Client: How does the starting nanobody sit on its target, the Nocardioides flagellar export chaperone FliS?

Target: MYSNPGYSNPGPRADARAAYLGNSVATASPAQLLIMLYERLVLDVRRGLEAQEQHRVGEAHQHLVHAQEIVLELRSSLDTDAWEGGPALASIYDFLHLQLIRANVKKDAELTRGCLALVEDLCATWRQAALAAAQAA

Starting nanobody: QVQLVESGGGLVQAGGSLRLSCVVSGSTFSINVAGWYRQAPGKQRELVAAIFSSGIILYVDSVKGRFTISKDNAKKTVYLQMNSLKPEDTADYFCNLLNMRRPTDQVWGQGTQVTVSS

Modelled complex:
């Protein structure tokens, strides 16, 4: 099942993500926890970026380290065999983890901004998939 | 096989505090999230707070700042410290263990009742 004619459901990856979340929605709390992890990740990266732009190094470090911990949790919670997109998503998490480390160590707001854009896209995609899974239930 | 036993519920005045405990028995090596949920009469069971084996903690907005989830791995116990309790916190509180990699691998306790009087 996919979203209405607004075409917010971007092709086969969204359908596969909806199927993955559909299994989680049958138990309710896993899908909600996944979305909440993404929402917290977005917040951490955004706060890290804001702190970097204000030259508040200690605050930026705290937020970006917490972001790294969330990416590790997302990575460890991913069953790459559960759906076709699992291996690709694992690669995205590995890339994101490395980029968040680099952004923090180099104090590089441009790297952080790129991480934020990626995390926002992931979060939006999973929200769409969760909505599609809930409607199919 | 995993079993959960909640305790610590009861009657308390608004503004008061309670500490809920969830004792876990059995193997938990495949389970990475512990959570507290609540269900008020006539309502759906809702998440309150979750703690991951990594130490990441999540709260729903309605309890943030008032409730604290924690765990003691040696005692295999998950806690929910509930402060500044309100009548709308009145519910059955359930402990849950979940494997995010295999979402069908989850276990519920039988619950403990919390009643907050105004």
């Amino acid at each position: 099942m996919y979203s209405n004619p607004g075409y917010s459901n971007p092709g086969p990856r969204a359908d596969a993500r909806a199927a993955y979340l559909g299994n989680s929605v049958a138990t309710a709390s896993p899908a909600q926890l996944l979305i909440m992890l993404y929402e917290r990740l977005v917040l951490d990266v955004r706060r890290g970026l804001e702190a970097q732009e204000q030259h508040r190094v200690g605050e930026a470090h705290q937020h970006l380290v917490h972001a790294q911990e969330i990416v590790l949790e997302l990575r460890s919670s991913l069953d790459t065999d559960a759906w076709e997109g699992g291996p690709a998503l694992a690669s995205i998490y590995d890339f994101l983890h490395l980029q968040l480390i680099r952004a923090n160590v180099k104090k590089d707001a441009e790297l952080t901004r790129g991480c934020l854009a990626l995390v926002e896209d992931l979060c939006a995609t999973w929200r769409q998939a969760a909505l599609a899974a809930a409607q199919a239930a | 096989q995993v079993q959960l036993v909640e305790s610590g519920g009861g009657l308390v005045q608004a503004g008061g505090s309670l500490r809920l405990s969830c004792v876990v028995s059995g193997s938990t090596f495949s389970i990475n999230v512990a959570g507290w949920y609540r269900q008020a009469p006539g309502k759906q069971r809702e998440l309150v707070a979750a703690i991951f084996s990594s130490g990441i903690i999540l709260y729903v907005d309605s309890v943030k700042g008032r409730f604290t989830i924690s765990k003691d791995n040696a005692k295999k116990t998950v806690y929910l410290q509930m402060n500044s309790l309100k009548p709308e916190d009145t519910a059955d509180y359930f402990c849950n263990l979940l494997n995010m990699r295999r979402p069908t691998d989850q276990v519920w306790g039988q619950g403990t009742q919390v009643t907050v009087s105004s």

Consultant: The structures here are models, so every effect on binding is a prediction. Numbering runs sequentially along each chain, without an antibody scheme. The nanobody's Leu47, Phe52, Leu58 and Met100 cover a hydrophobic helical patch formed by target Leu33, Leu34, Met36 and Leu37. Its Asn32 and Ser54 hydrogen-bond to target Glu73, while CDR3 reaches target Pro30 and the stretch from Ser76 to Asp79. Each mutant is compared with the parent sequence, the best nanobody so far.

Client: Does Ile56 to Val compromise binding?

Consultant: Yes, severely, the prediction says. In CDR2, Ile56 rests against target Glu69, Ile70 and Glu73, and the mutant has no reliable pose. Valine is one carbon shorter and may not reach that helix.

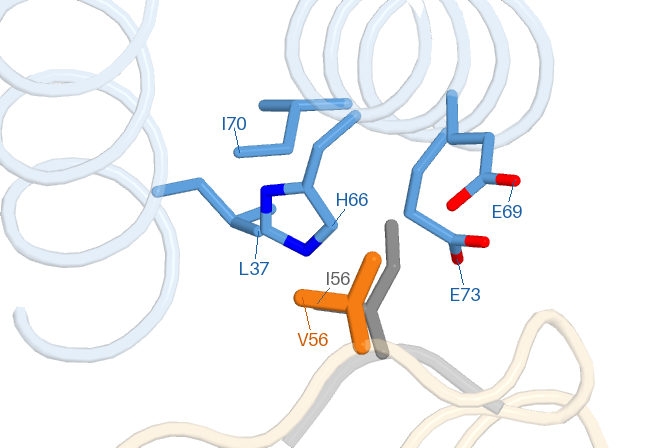
Ile56 to Val near target Glu69, Ile70 and Glu73, with the old side chain gray, the new one orange and target residues blue. Each close-up shows one of several predicted models, with close polar atoms joined by dashes; only those that persist from model to model count as bonds in the text.

Client: Assume Phe52 to Tyr and Leu98 to Met are introduced. Is binding predicted to drop?

Consultant: No, it's predicted to stay level. Tyrosine keeps the ring against target Leu37 and Glu73, and methionine, in CDR3, meets target Pro30 as leucine does. The parent sequence stays.

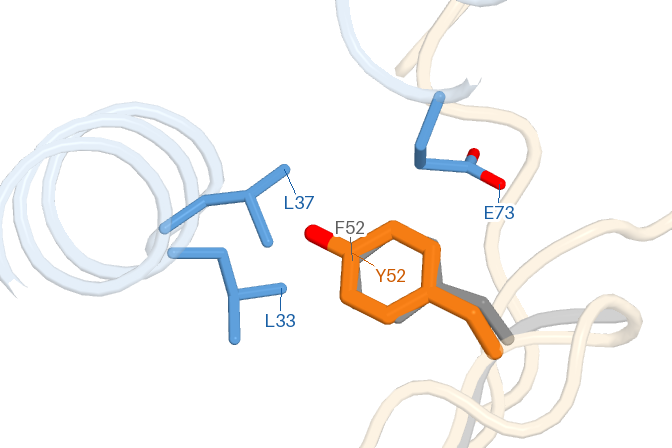
Phe52 to Tyr beside target Leu33, Leu37 and Glu73.

Client: If the parent sequence acquires Leu98 to Phe and Met100 to Val, which way does binding move?

Consultant: Sharply downward, most likely, with no dependable pose. Met100 spans target Pro30, Leu33, Leu34 and Ser77. Valine may be too short for that, or phenylalanine too bulky beside Pro30; the pair can't be separated.

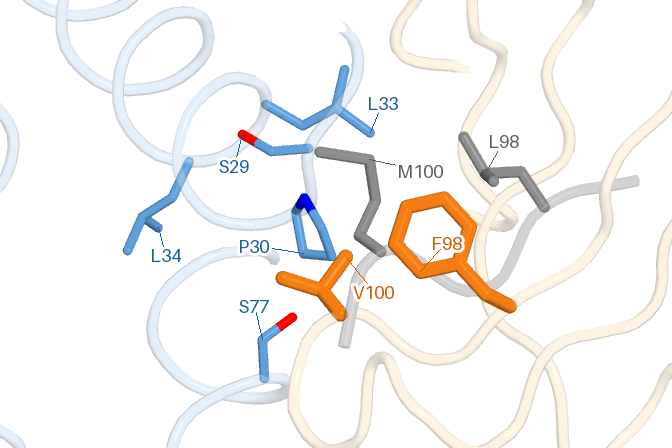
Leu98 to Phe and Met100 to Val near target Pro30, Leu33 and Leu34.

Client: Do Asn32 to Lys and Arg101 to Leu compromise binding?

Consultant: Yes, the predicted loss is large, and the placement becomes uncertain. Asn32, in CDR1, hydrogen-bonds to target Glu73 and Ser77, and Arg101 to the backbone of target Ser76 and Leu78. Disrupting either polar anchor could be responsible.

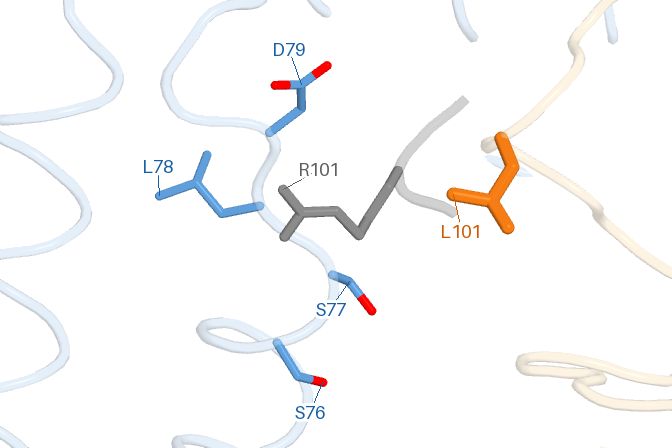
Arg101 to Leu, overlaid on the parent's pose, beside target Ser76 through Asp79.

Client: Assume Leu98 to Gln. Is binding predicted to drop?

Consultant: No, it's predicted to rise. Packing on target Pro30 gives way to a hydrogen bond with target Ser29, and the nanobody's Val33 and Val60 gain contact with target Leu33 and Met36, respectively. An amide seems to suit this polar edge of the patch. This becomes the parent sequence.

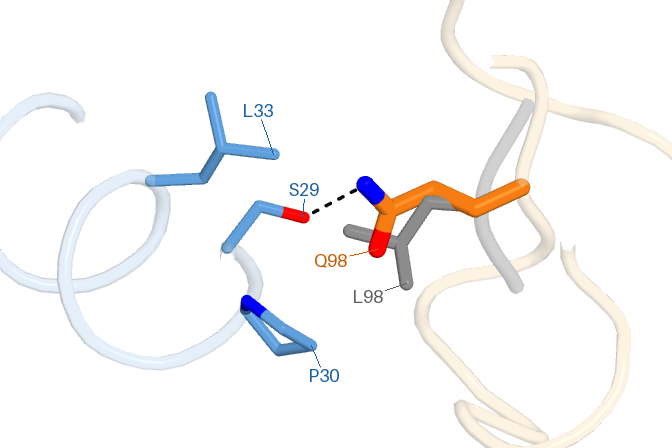
Leu98 to Gln among target Ser29, Pro30 and Leu33.

Client: With Phe52 to Leu, which way does binding move?

Consultant: Steeply downward, most likely. No convincing pose emerges, perhaps because leucine can't replace a broad ring lying across target Leu37 and Glu73.

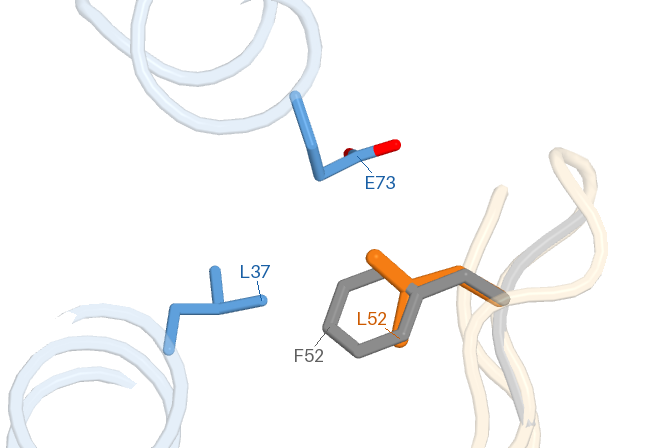
Phe52 to Leu, overlaid on the parent's pose, beside target Leu37 and Glu73.

Client: Does Val33 to Thr compromise binding?

Consultant: Yes, predicted binding falls. Valine sits against target Leu33, which threonine only grazes, and the nanobody's Asn32 and Gln98 lose their hydrogen bonds. A hydroxyl probably makes a poor neighbor for that leucine.

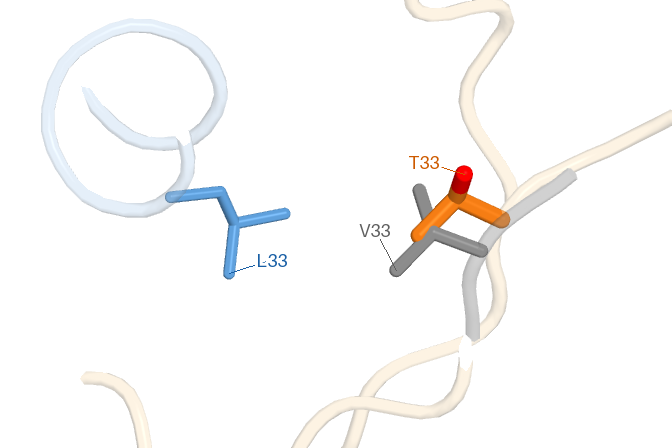
Val33 to Thr beside target Leu33.

Client: Assume Gln106 to Thr. Is binding predicted to drop?

Consultant: No, it's predicted to hold steady. This CDR3 position loses its hydrogen bond to target Thr27, so that bond appears dispensable. The parent sequence keeps Gln106.

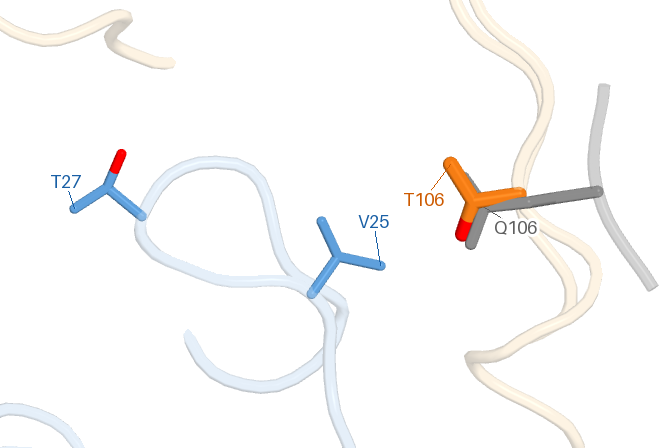
Gln106 to Thr near target Val25 and Thr27.

Client: If the parent sequence acquires Ala50 to Arg and Ile56 to Tyr, where does binding go?

Consultant: Far downward, most likely, without a credible pose. Ala50 just brushes target Leu33, and Ile56 fits against target Ile70 and Glu73. Either larger side chain could crowd the interface, and arginine brings charge toward the hydrophobic patch.

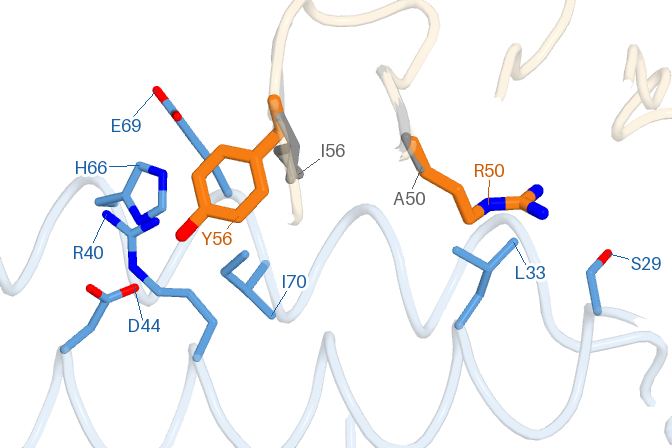
Ala50 to Arg and Ile56 to Tyr, overlaid on the parent's pose, near target Leu33, Glu69 and Ile70.

Client: Do Arg101 to Lys and Gln106 to Glu compromise binding?

Consultant: No, they're a predicted improvement. Lysine gives up arginine's backbone hydrogen bond but lies along target Ser77, Leu78 and Asp79, keeping a positive charge near the aspartate. Position 106 switches its hydrogen bond from target Thr27 to Ser29, and the nanobody's Leu58 picks up target Arg40. Neither mutation can be credited alone, and both enter the parent sequence.

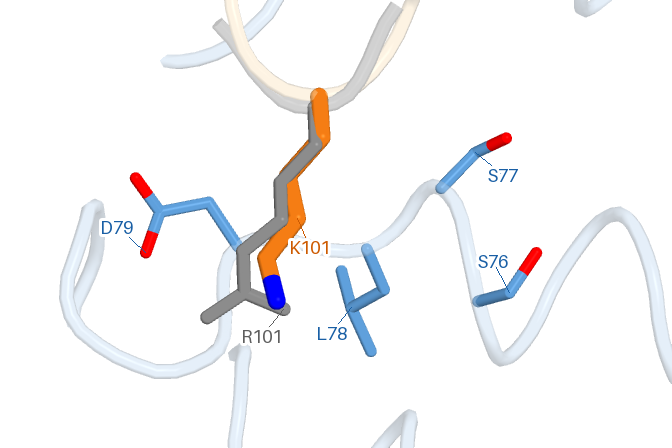
Arg101 to Lys beside target Ser76 through Asp79.

Client: Assume Phe52 to Leu in this new parent sequence. Is binding predicted to drop?

Consultant: Yes, it's predicted to drop heavily. Leucine touches target Glu73 but loses Leu37, while the nanobody's Asn32 loses its bond to Glu73 and its Met100 leaves target Leu34. The ring seems to support the surrounding contacts too.

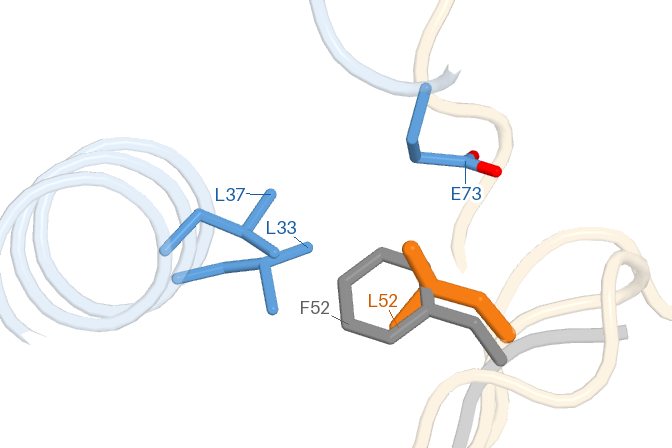
Phe52 to Leu near target Leu33, Leu37 and Glu73.

Client: With Lys101 to Ile, which way does binding move?

Consultant: Strongly downward, most likely. Isoleucine keeps target Ser77 but loses Leu78 and Asp79, and the pose shifts. That loop apparently prefers a long, positively charged partner.

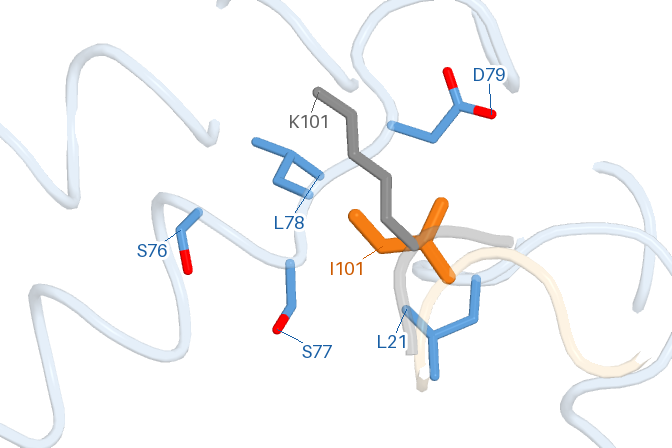
Lys101 to Ile beside target Ser76 through Asp79.

Client: Does Ile31 to Tyr compromise binding?

Consultant: No, it's a predicted gain, and it joins the parent sequence. Neither side chain at this CDR1 position touches the target consistently. Neighboring Asn32 regains a hydrogen bond to target Ser77, but other bonds disappear, including the one from the nanobody's Glu106, so the contacts don't clearly explain it.

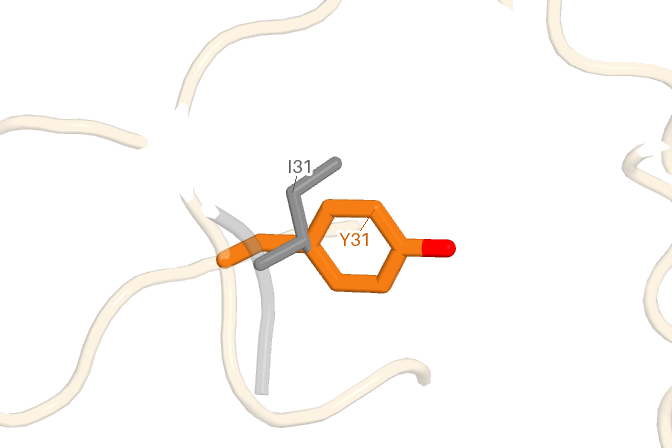
Ile31 to Tyr, with no target residue close enough to draw.

Client: Assume Gln98 to Ile. Is binding predicted to drop?

Consultant: Yes, it's predicted to weaken. Isoleucine presses on target Ser29 and Pro30, which glutamine only skims in this parent. However, the nanobody's Val33 loses target Leu33 and its Met100 loses target Leu37. Tighter packing at the edge may cost contact in the center.

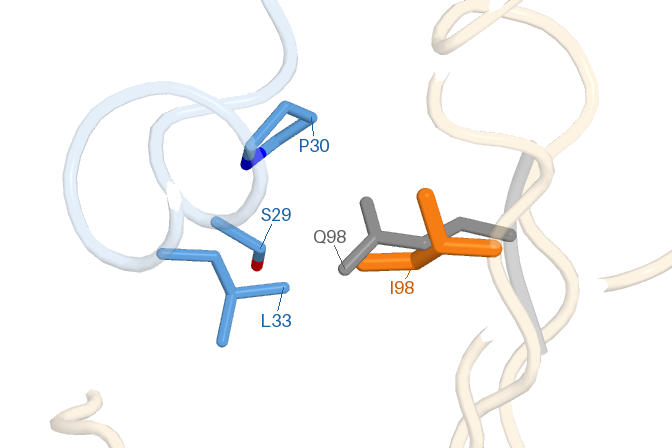
Gln98 to Ile among target Ser29, Pro30 and Leu33.

Client: If the parent sequence acquires Ser53 to Arg and Pro103 to Gln, where does binding go?

Consultant: Upward, most likely, and both are kept. Position 53, in CDR2, has no lasting target contact either way, and position 103, in CDR3, stays against target Pro30. The contacts don't reveal the cause or which mutation matters.

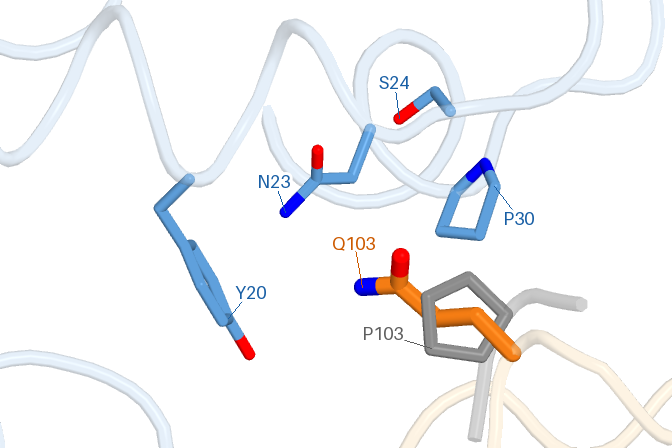
Pro103 to Gln near target Tyr20, Asn23, Ser24 and Pro30.

Client: Which design comes out best overall?

Consultant: That last mutant, carrying Tyr31, Arg53, Gln98, Lys101, Gln103 and Glu106. Its interface is confidently modeled, and its predicted binding is far better than the starting design's.

Final nanobody: QVQLVESGGGLVQAGGSLRLSCVVSGSTFSYNVAGWYRQAPGKQRELVAAIFRSGIILYVDSVKGRFTISKDNAKKTVYLQMNSLKPEDTADYFCNLQNMKRQTDEVWGQGTQVTVSS

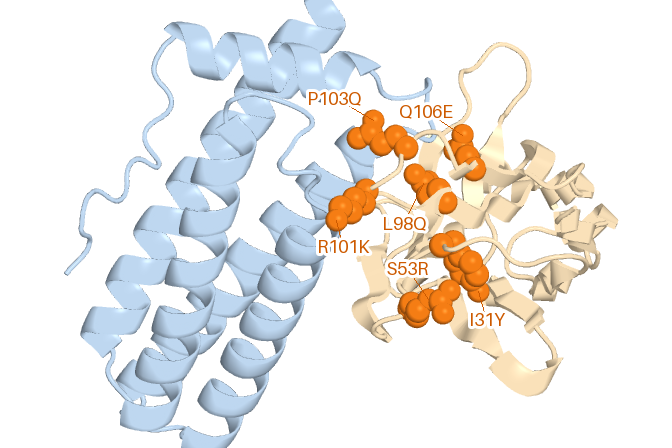
The final complex, with the target pale blue, the nanobody pale orange and side chains that differ from the start as orange spheres.

Client: What does this target want from a binder?

Consultant: The predictions favor hydrophobic cover over target Leu33, Leu34, Met36 and Leu37, supplied by the nanobody's Val33, Leu47, Leu58, Met100 and an aromatic ring at 52. They favor Ile56 against target Ile70, with Asn32 and Ser54 hydrogen-bonding to target Glu73. At the edges, they favor glutamine at 98, which in the final design bonds to the backbone of target Ala28, and a long, positive side chain at 101 near target Asp79. Position 106 looks more permissive.

They argue against leucine at 52, valine at 56, threonine at 33, and isoleucine at 98 or 101. Added bulk at 50 and 56 is also suspect, though that evidence comes only from the two mutations together.